# Nanobody replacements against a Bacteroidota HIT family protein

A phenylalanine on a β-strand, with helices nearby, is the landmark of this site on the target, a HIT family protein from Bacteroidota. The binder is a nanobody (VHH). All structures and binding outcomes here come from computation, not measurement.

Target sequence, possibly one domain of the protein: MEGFKNKFQTDRYTVFQVGNWIISLRPQQVTIGSLIVFLNRPCTDLSNLTEEESLHLGEVFKFVNKLLKSSFLPDKINYLALMMVDDQVHFHVIPRYKTSVVFEGKQYEDIAWPKPPNLMEALSLSDDVVESICEYLKISPKSE

Starting nanobody: EVQLVESGGGLVQAGGSLRLSCVASGITGGLVNMAWYRQPPGNERDWVATIHGDFTAYADSVKGRFTVSRDNAKNTLYLQMNSLEPEDTATYYCWDYRSSIWGQGTLVTVSS

Here is the predicted structure of the unmutated complex.
């Protein structure tokens, strides 16, 4: 668990929480807005979710969908639950762009579209840009 | 420097109501992404409710009884607690996801 949190810098990049589910910015941005959704208790098998955790996961997906669509307007959102390198229950959440997305005046493409995302190929972003994405997500959508 | 100050805790009979307040200072851009947690006596802090923009989410144990809201003009986060039960007895904390800051807590005791 601590190794997982250190690898993804989750203490730094947490955007939201629903029950035991933490929604965090993925430090290695595969596409702009890439997230990690993980279970904040030791758990290495997706079949071992509690009933409450299973119900909350639906709310997580609703929140993530609203957040990413209002922030970046992706064409699709991919959810990948692999647990190959890291055993801790988590999803890679990868917004997908048919053409491109603009963030802070710069254009970014989803090179893999329409193929599955390549989790091994992240955008070349400075730490400042990653921090800006995280801050943008922490305040979006805006409160009325 | 961000500071969060909870208030409104106290002793209440089961079935009663309380409204907790969390007043924030040093926050820019309003109270967008906030949460309430509680720590029952002798236990860990448990998540209670989260608000992010217009989105709210609640722990199953409080859903339907508790409502999180905010007033950005007053920089204040609220937790309306209705139909209180003895199991709701805890110190309640507010949390700001942007600054990663906790408040000092306010004690709620629900008597049977």
């Amino acid at each position: 668990m601590e190794g997982f949190k250190n690898k993804f810098q989750t203490d730094r990049y947490t955007v939201f929480q629903v029950g035991n589910w933490i929604i965090s910015l993925r430090p290695q941005q595969v596409t702009i807005g890439s997230l990690i959704v993980f279970l904040n208790r030791p758990c290495t098998d997706l079949s071992n979710l509690t009933e409450e955790e299973s119900l909350h996961l639906g709310e997580v997906f609703k929140f993530v969908n609203k957040l990413l669509k209002s922030s970046f307007l992706p064409d699709k959102i991919n959810y990948l639950a692999l647990m190959m390198v890291d055993d801790q229950v988590h999803f890679h959440v990868i917004p997908r762009y048919k053409t491109s997305v603009v963030f802070e005046g710069k254009q970014y493409e989803d090179i893999a579209w329409p193929k599955p995302p390549n989790l091994m190929e992240a955008l070349s972003l400075s730490d400042d840009v990653v921090e800006s994405i995280c801050e943008y997500l922490k305040i979006s959508p805006k409160s009325e | 420097e961000v500071q969060l100050v909870e208030s409104g805790g106290g002793l209440v009979q089961a079935g009663g109501s309380l409204r907790l307040s969390c007043v924030a200072s040093g926050i820019t851009g309003g109270l967008v992404n906030m949460a309430w947690y509680r720590q029952p006596p002798g236990n860990e802090r448990d998540w209670v409710a989260t608000i992010h923009g217009d989105f709210t989410a609640y722990a199953d144990s409080v859903k339907g009884r508790f409502t999180v809201s905010r007033d950005n003009a007053k920089n204040t986060l609220y937790l309306q607690m209705n139909s209180l039960e003895p199991e709701d007895t805890a110190t309640y904390y507010c949390w700001d996801y942007r600054s990663s800051i906790w408040g000092q807590g306010t004690l709620v005791t629900v008597s049977s």

Numbering runs sequentially along each chain and follows no antibody scheme. Each design applies its replacements to the reference, the best nanobody so far. The first reference is the starting sequence, which has no reliably modelled position on the target.

Design 1. For the p.His52Trp variant, the predicted strength of binding stays about the same. Where the CDR2 histidine has no dependable contacts, the larger tryptophan rests against target Phe16, Phe63, Leu67, Ser140 and Pro141. This largely hydrophobic patch would seem to suit an aromatic ring, so the contacts do not explain the lack of gain. The replacement is not kept.

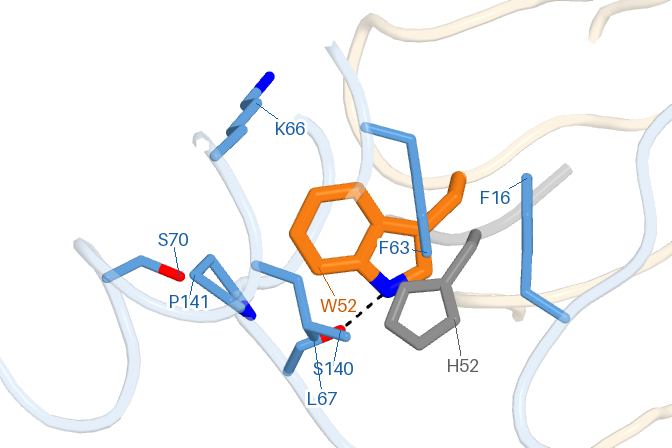
p.His52Trp, with the old side chain in gray, the new one in orange, and target residues including Phe16, Phe63 and Leu67 in blue. Dashes in these pictures mark polar contacts in a single prediction; a bond that most other predictions lack is treated as absent in the text.

Design 2. When p.Asn33Phe is applied, modelled contact with the target should persist essentially unchanged. A small polar amide in CDR1 becomes a hydrophobic ring. Neither version is placed with confidence, leaving no contacts to compare, and the reference stands.

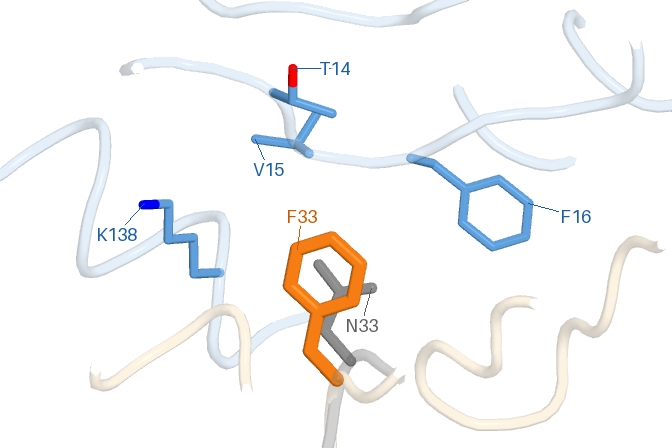
p.Asn33Phe beside target Thr14, Val15, Phe16 and Lys138.

Design 3. Relative to the reference, p.Ile51Pro weakens the predicted association. Both models are too uncertain to supply a reason. Proline lacks a backbone NH and restricts the chain, so it may distort the start of CDR2. The nanobody keeps Ile51.

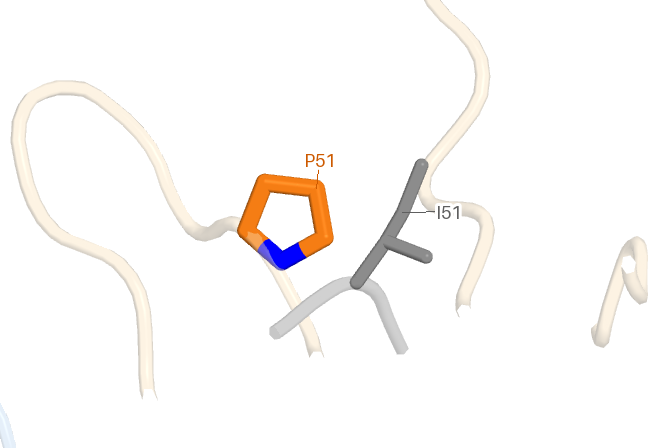
p.Ile51Pro, with no target residue close enough to be drawn.

Design 4. For the p.Val32Arg variant, the computed strength of binding grows. The nanobody, previously without a settled position, now has a CDR1 arginine that hydrogen-bonds to the backbone of target Ile139 and Pro141 and lies against Ile139 and Lys142. Its length and hydrogen-bond donors plausibly help anchor this design near the target's C-terminus. The variant becomes the reference.

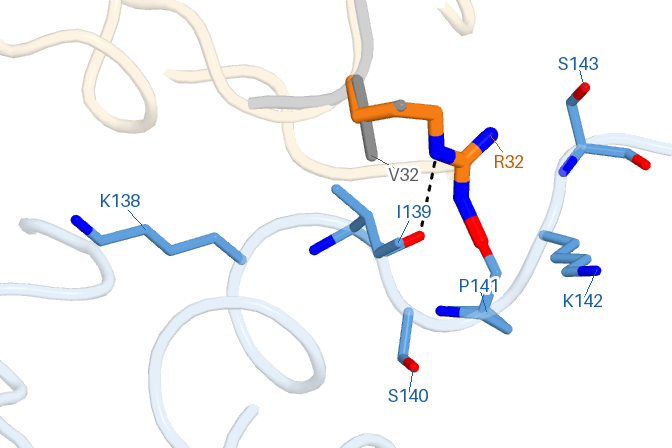
p.Val32Arg along the target stretch from Lys138 to Ser143.

Design 5. When p.Tyr58Leu/p.Tyr97Leu is applied, contact with the target is expected to weaken sharply. In the reference, CDR2 Tyr58 makes a backbone hydrogen bond to target His56. CDR3 Tyr97 covers target Thr14, Val15 and Phe16, and its backbone bonds to target Lys138. The double variant cannot be placed reliably and is dropped. Leucine may cover the strand less well than a flat ring, but neither replacement is isolated.

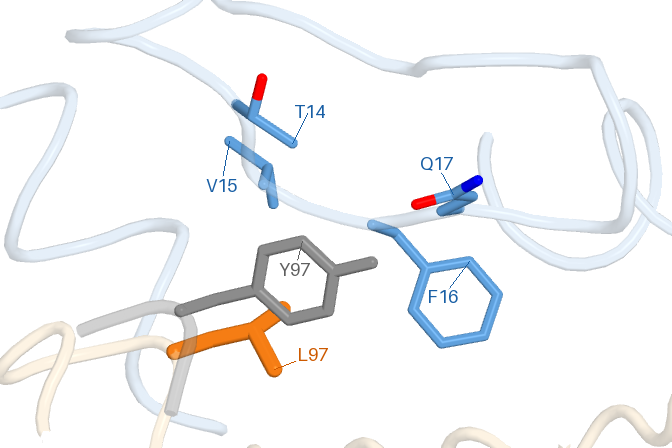
p.Tyr97Leu beside target Thr14, Val15, Phe16 and Gln17.

Design 6. Relative to the reference, p.Ile51Tyr/p.Tyr58Pro greatly weakens the modelled association. Within CDR2, Ile51 only grazes target Phe16, while the backbone of Tyr58 bonds to target His56. No trustworthy arrangement remains after the change. Proline could disturb that backbone bond, or the bulky tyrosine could crowd the loop. Neither is carried forward.

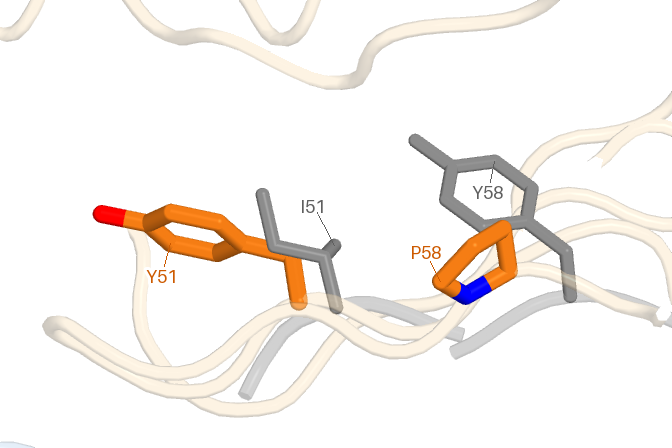
p.Ile51Tyr/p.Tyr58Pro, with no target residue near enough to appear.

Design 7. For the p.Asn33Gly variant, the predicted strength of binding shrinks. CDR1 Asn33 hydrogen-bonds to the backbone of target Val15, whereas the glycine variant has no well-defined placement. Removing the amide probably costs a tie to the strand and may also loosen the loop. Asn33 stays.

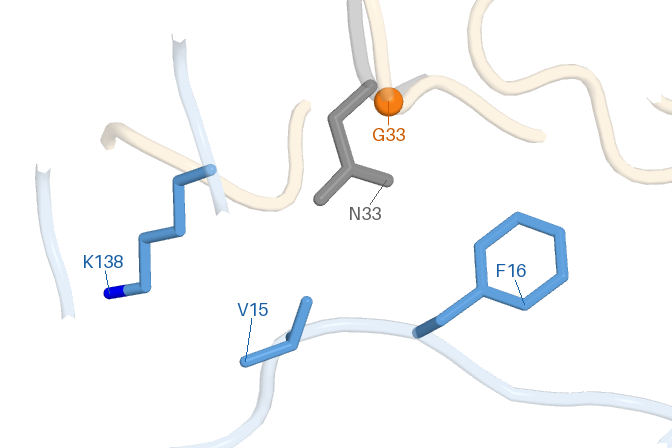
p.Asn33Gly near target Val15, Phe16 and Lys138.

Design 8. When p.Phe55Ser/p.Arg98Ser is applied, computed contact with the target weakens greatly. CDR2 Phe55 sits against target Phe16, Glu59 and Phe63, while CDR3 Arg98 forms a salt bridge with target Glu135 and leans on Ile139. With serines, the complex becomes uncertain. Hydrophobic surface and a charge pair disappear together, so either could be responsible. The reference is unchanged.

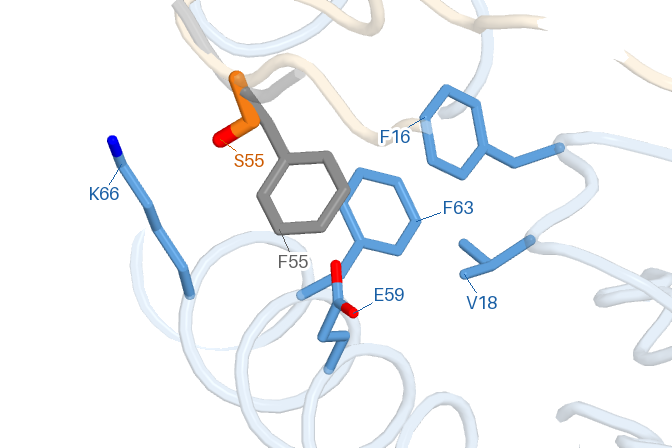
p.Phe55Ser laid onto the earlier design's pose, with target Phe16, Val18, Glu59, Phe63 and Lys66.

Design 9. Relative to the reference, p.Phe55His alone greatly weakens the predicted association. The CDR2 phenylalanine's contacts with target Phe16, Glu59 and Phe63 give way to an unreliable model. Histidine retains a ring but is smaller and more polar, which suggests that this patch needs hydrophobic bulk. The replacement is discarded.

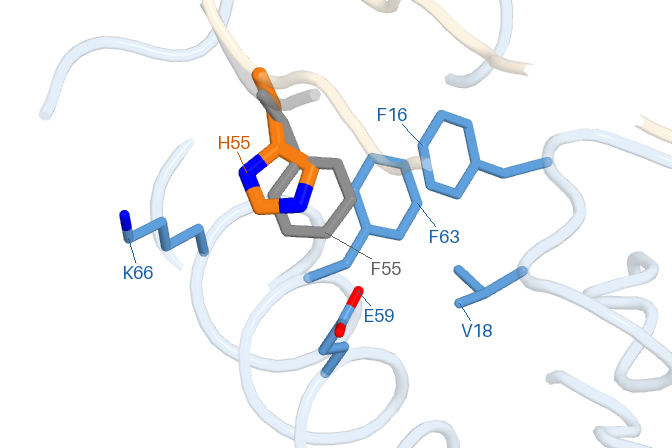
p.Phe55His among target Phe16, Val18, Glu59, Phe63 and Lys66.

Design 10. For the p.Ile51Leu/p.Phe55Trp variant, the modelled strength of binding persists at about the same level. Leucine, like isoleucine, only brushes target Phe16. Tryptophan keeps target Phe16 and Phe63 but exchanges Glu59 for Lys62 and Lys66, while the nanobody's Arg98 shifts its packing from target Glu135 to Lys138. A larger aromatic ring appears tolerated in this pairing, but the reference stands.

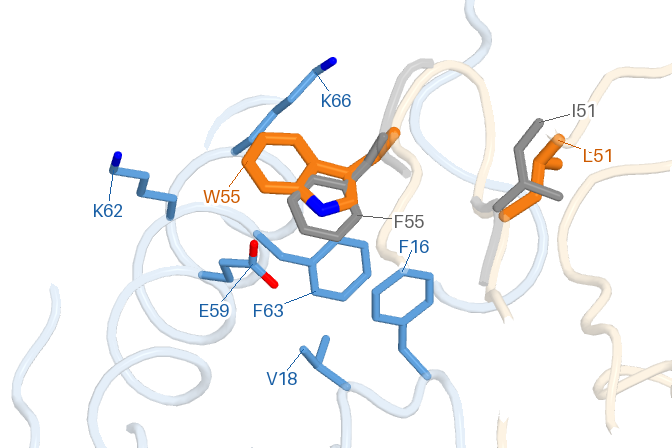
p.Ile51Leu/p.Phe55Trp with target residues including Phe16, Lys62, Phe63 and Lys66.

Design 11. When p.Arg98Gly is applied, predicted contact with the target should weaken severely. Glycine removes the CDR3 side chain that pairs with target Glu135 and lies against Ile139, and the nanobody no longer takes a clear position. Lost charge, lost packing and added loop flexibility may all contribute. Arg98 is retained.

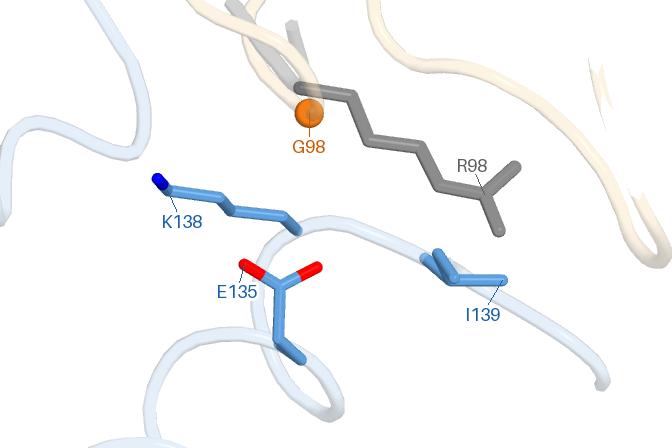
p.Arg98Gly opposite target Glu135, Lys138 and Ile139.

Design 12. Relative to the reference, p.Arg32Lys/p.Asn33His greatly weakens the computed association. In CDR1, Arg32 bonds to the backbone of target Ile139 and Pro141, and Asn33 to that of target Val15. The variant yields no dependable contacts, although lysine keeps the charge and histidine can still form hydrogen bonds. Side-chain geometry may therefore matter, but the loss cannot be assigned to one position. Both replacements are dropped.

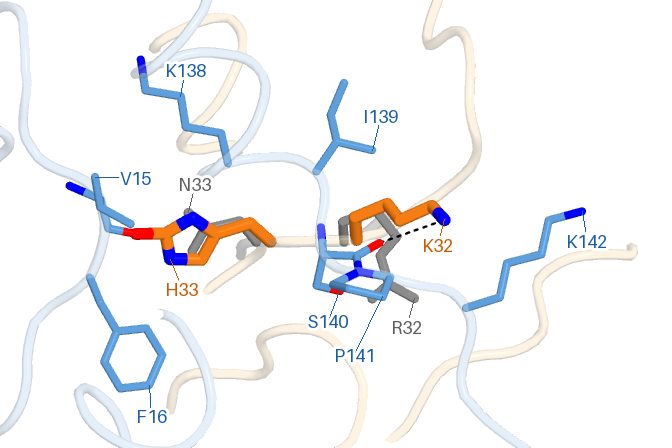
p.Arg32Lys/p.Asn33His with target Val15, Phe16 and Lys138 through Lys142.

Design 13. For the p.Asn33Gly/p.Tyr97Phe variant, the expected strength of binding shrinks. The reference ties Asn33 to the backbone of target Val15 and lays Tyr97 over the same strand, while the variant's placement is uncertain. The decline resembles that of p.Asn33Gly alone, hinting that losing the tyrosine hydroxyl adds little harm. The pair is not kept.

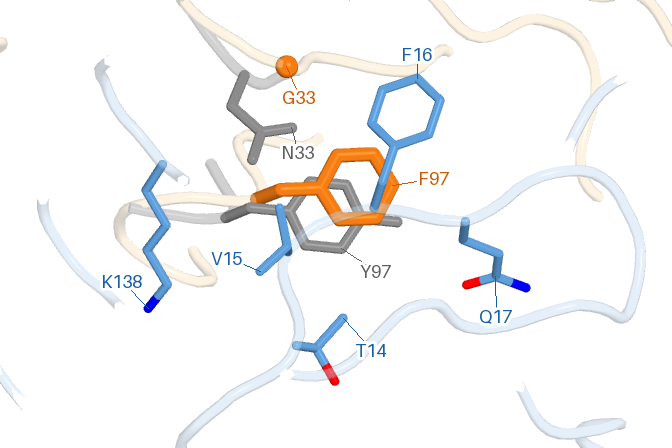
p.Asn33Gly/p.Tyr97Phe with target Thr14 through Gln17 and Lys138.

Design 14. When p.Tyr97Trp is applied, modelled contact with the target should strengthen. The CDR3 tryptophan preserves the packing against target Thr14, Val15 and Phe16 and the backbone bond to Lys138, and it also reaches Gln17. The nanobody's Thr50 and Phe55 lose touch with target Phe16, but broader coverage of the strand apparently outweighs that. This design, carrying Arg32 and Trp97, becomes the reference.

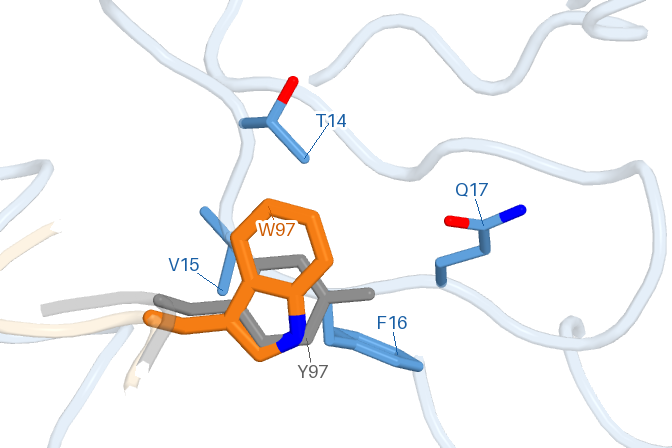
p.Tyr97Trp beside target Thr14, Val15, Phe16 and Gln17.

Design 15. Relative to the reference, p.Phe55Val/p.Ser100Arg weakens the predicted association. CDR2 Phe55 touches target Val18 and Phe63, whereas valine touches Phe63 and Lys66. CDR3 Ser100 has no consistent partner; arginine bonds to the backbone of target Asp11 and Thr14 but approaches the similarly charged Lys138. The nanobody's Arg32 also releases target Pro141 and Lys142, and its Trp97 releases target Gln17. Valine's smaller surface is a plausible cause, though not an isolated one. The reference stands.

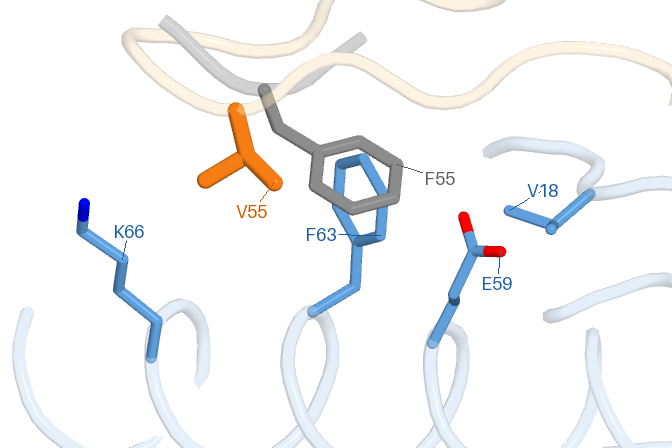
p.Phe55Val among target Val18, Glu59, Phe63 and Lys66.

Design 16. For the p.His52Phe/p.Ser100Arg variant, the computed strength of binding grows greatly. CDR2 His52 touches target Phe16 and Phe63 and bonds to the backbone of Leu137. Phenylalanine gives up that bond, keeps both aromatic neighbours and adds target Val15, Leu67, Lys138 and Ser140. CDR3 Arg100 merely sits near the positive charge of target Lys138. Elsewhere, the nanobody's Phe55 regains target Glu59, while its Arg32 and Arg98 stop packing against target Lys142 and Glu135, respectively. Better filling of a hydrophobic pocket is a reasonable inference, but neither replacement is tested alone. Both enter the new reference.

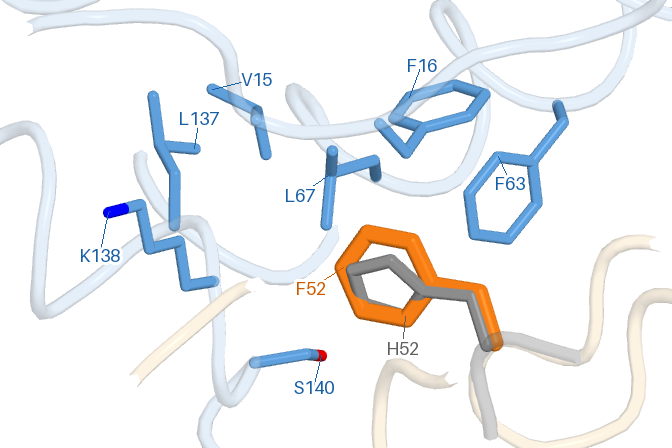
p.His52Phe with target residues including Val15, Phe16, Phe63, Leu67 and Leu137.

Design 17. When p.Arg32Val is applied, predicted contact with the target should persist about unchanged. The restored CDR1 valine still touches target Ile139 but loses the hydrogen bond to its backbone, and the salt bridge from nanobody Arg98 to target Glu135 also disappears. The arginine that helps in design 4 seems dispensable here, perhaps because the rest of the interface now holds the nanobody in place. With no gain, the reference keeps Arg32.

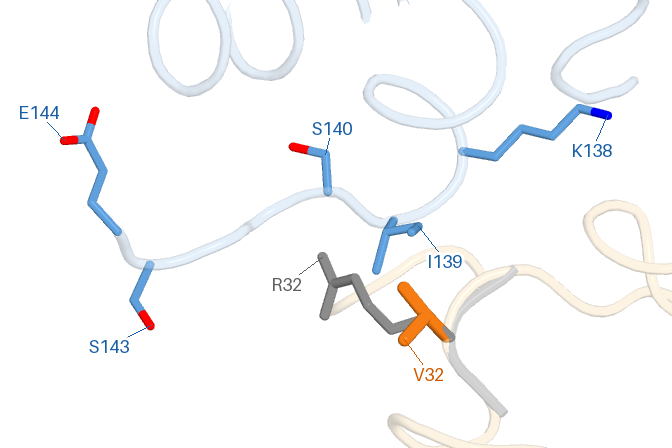
p.Arg32Val near target Lys138, Ile139, Ser140, Ser143 and Glu144.

Design 18. Relative to the reference, p.Phe52Pro greatly weakens the modelled association. The CDR2 proline retains target Phe16 and Phe63 and picks up Pro141, but no longer reaches Val15, Leu67, Lys138 or Ser140. Nanobody Asn33 gains packing against target Phe16 while losing its bond to the Lys138 backbone, and nanobody Phe55 leaves target Val18. Proline probably underfills the pocket and may reshape the loop. It is not kept.

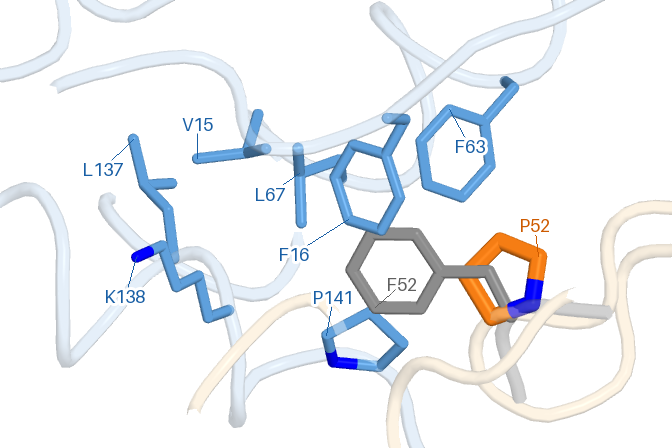
p.Phe52Pro with target residues including Phe16, Phe63, Leu67 and Pro141.

The best overall is design 16, which carries p.Val32Arg/p.His52Phe/p.Tyr97Trp/p.Ser100Arg. It is predicted to bind far better than the starting nanobody, and its interface is modelled with confidence.

Final sequence: EVQLVESGGGLVQAGGSLRLSCVASGITGGLRNMAWYRQPPGNERDWVATIFGDFTAYADSVKGRFTVSRDNAKNTLYLQMNSLEPEDTATYYCWDWRSRIWGQGTLVTVSS

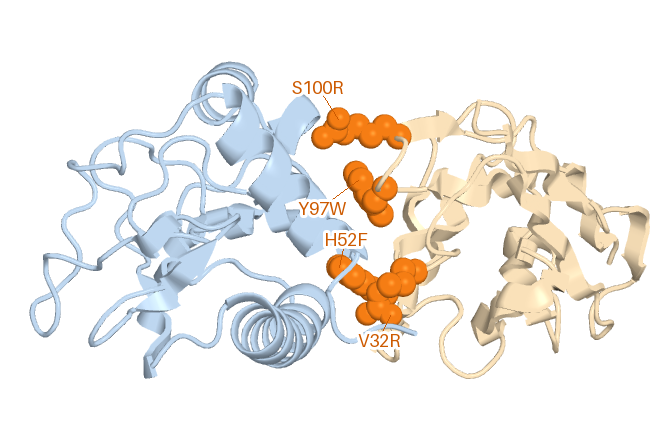
The whole final complex, with the target in pale blue, the nanobody in pale orange and the side chains that differ from the start as orange spheres.

Against this target, the predictions favor aromatic side chains around its Phe16 strand and the neighbouring helix bearing Phe63 and Leu67. At nanobody position 97, tryptophan covers the strand and outperforms tyrosine. At position 52, phenylalanine is favored, although its gain comes together with Arg100, and tryptophan brings no benefit in the starting background. Position 55 suits a large hydrophobic ring, either phenylalanine or, alongside Leu51, tryptophan.

Around this core, the predictions favor nanobody Asn33 for bonding to the target backbone and Arg98 facing target Glu135 and Ile139, though the salt bridge itself can lapse without evident cost. Arginine at nanobody position 32 helps early, but valine does about as well in the final background. The nanobody's Tyr37, Trp47 and Thr50 also hydrogen-bond to target Gln17, but their importance is untested.

In the nanobody, the predictions argue against proline at 51 or 52, glycine at 33 or 98, and histidine at 55. Serine or valine at 55, leucine at 97, serine at 98, leucine or proline at 58, and lysine at 32 with histidine at 33 fare poorly too, but appear only in paired replacements, so their individual costs remain uncertain.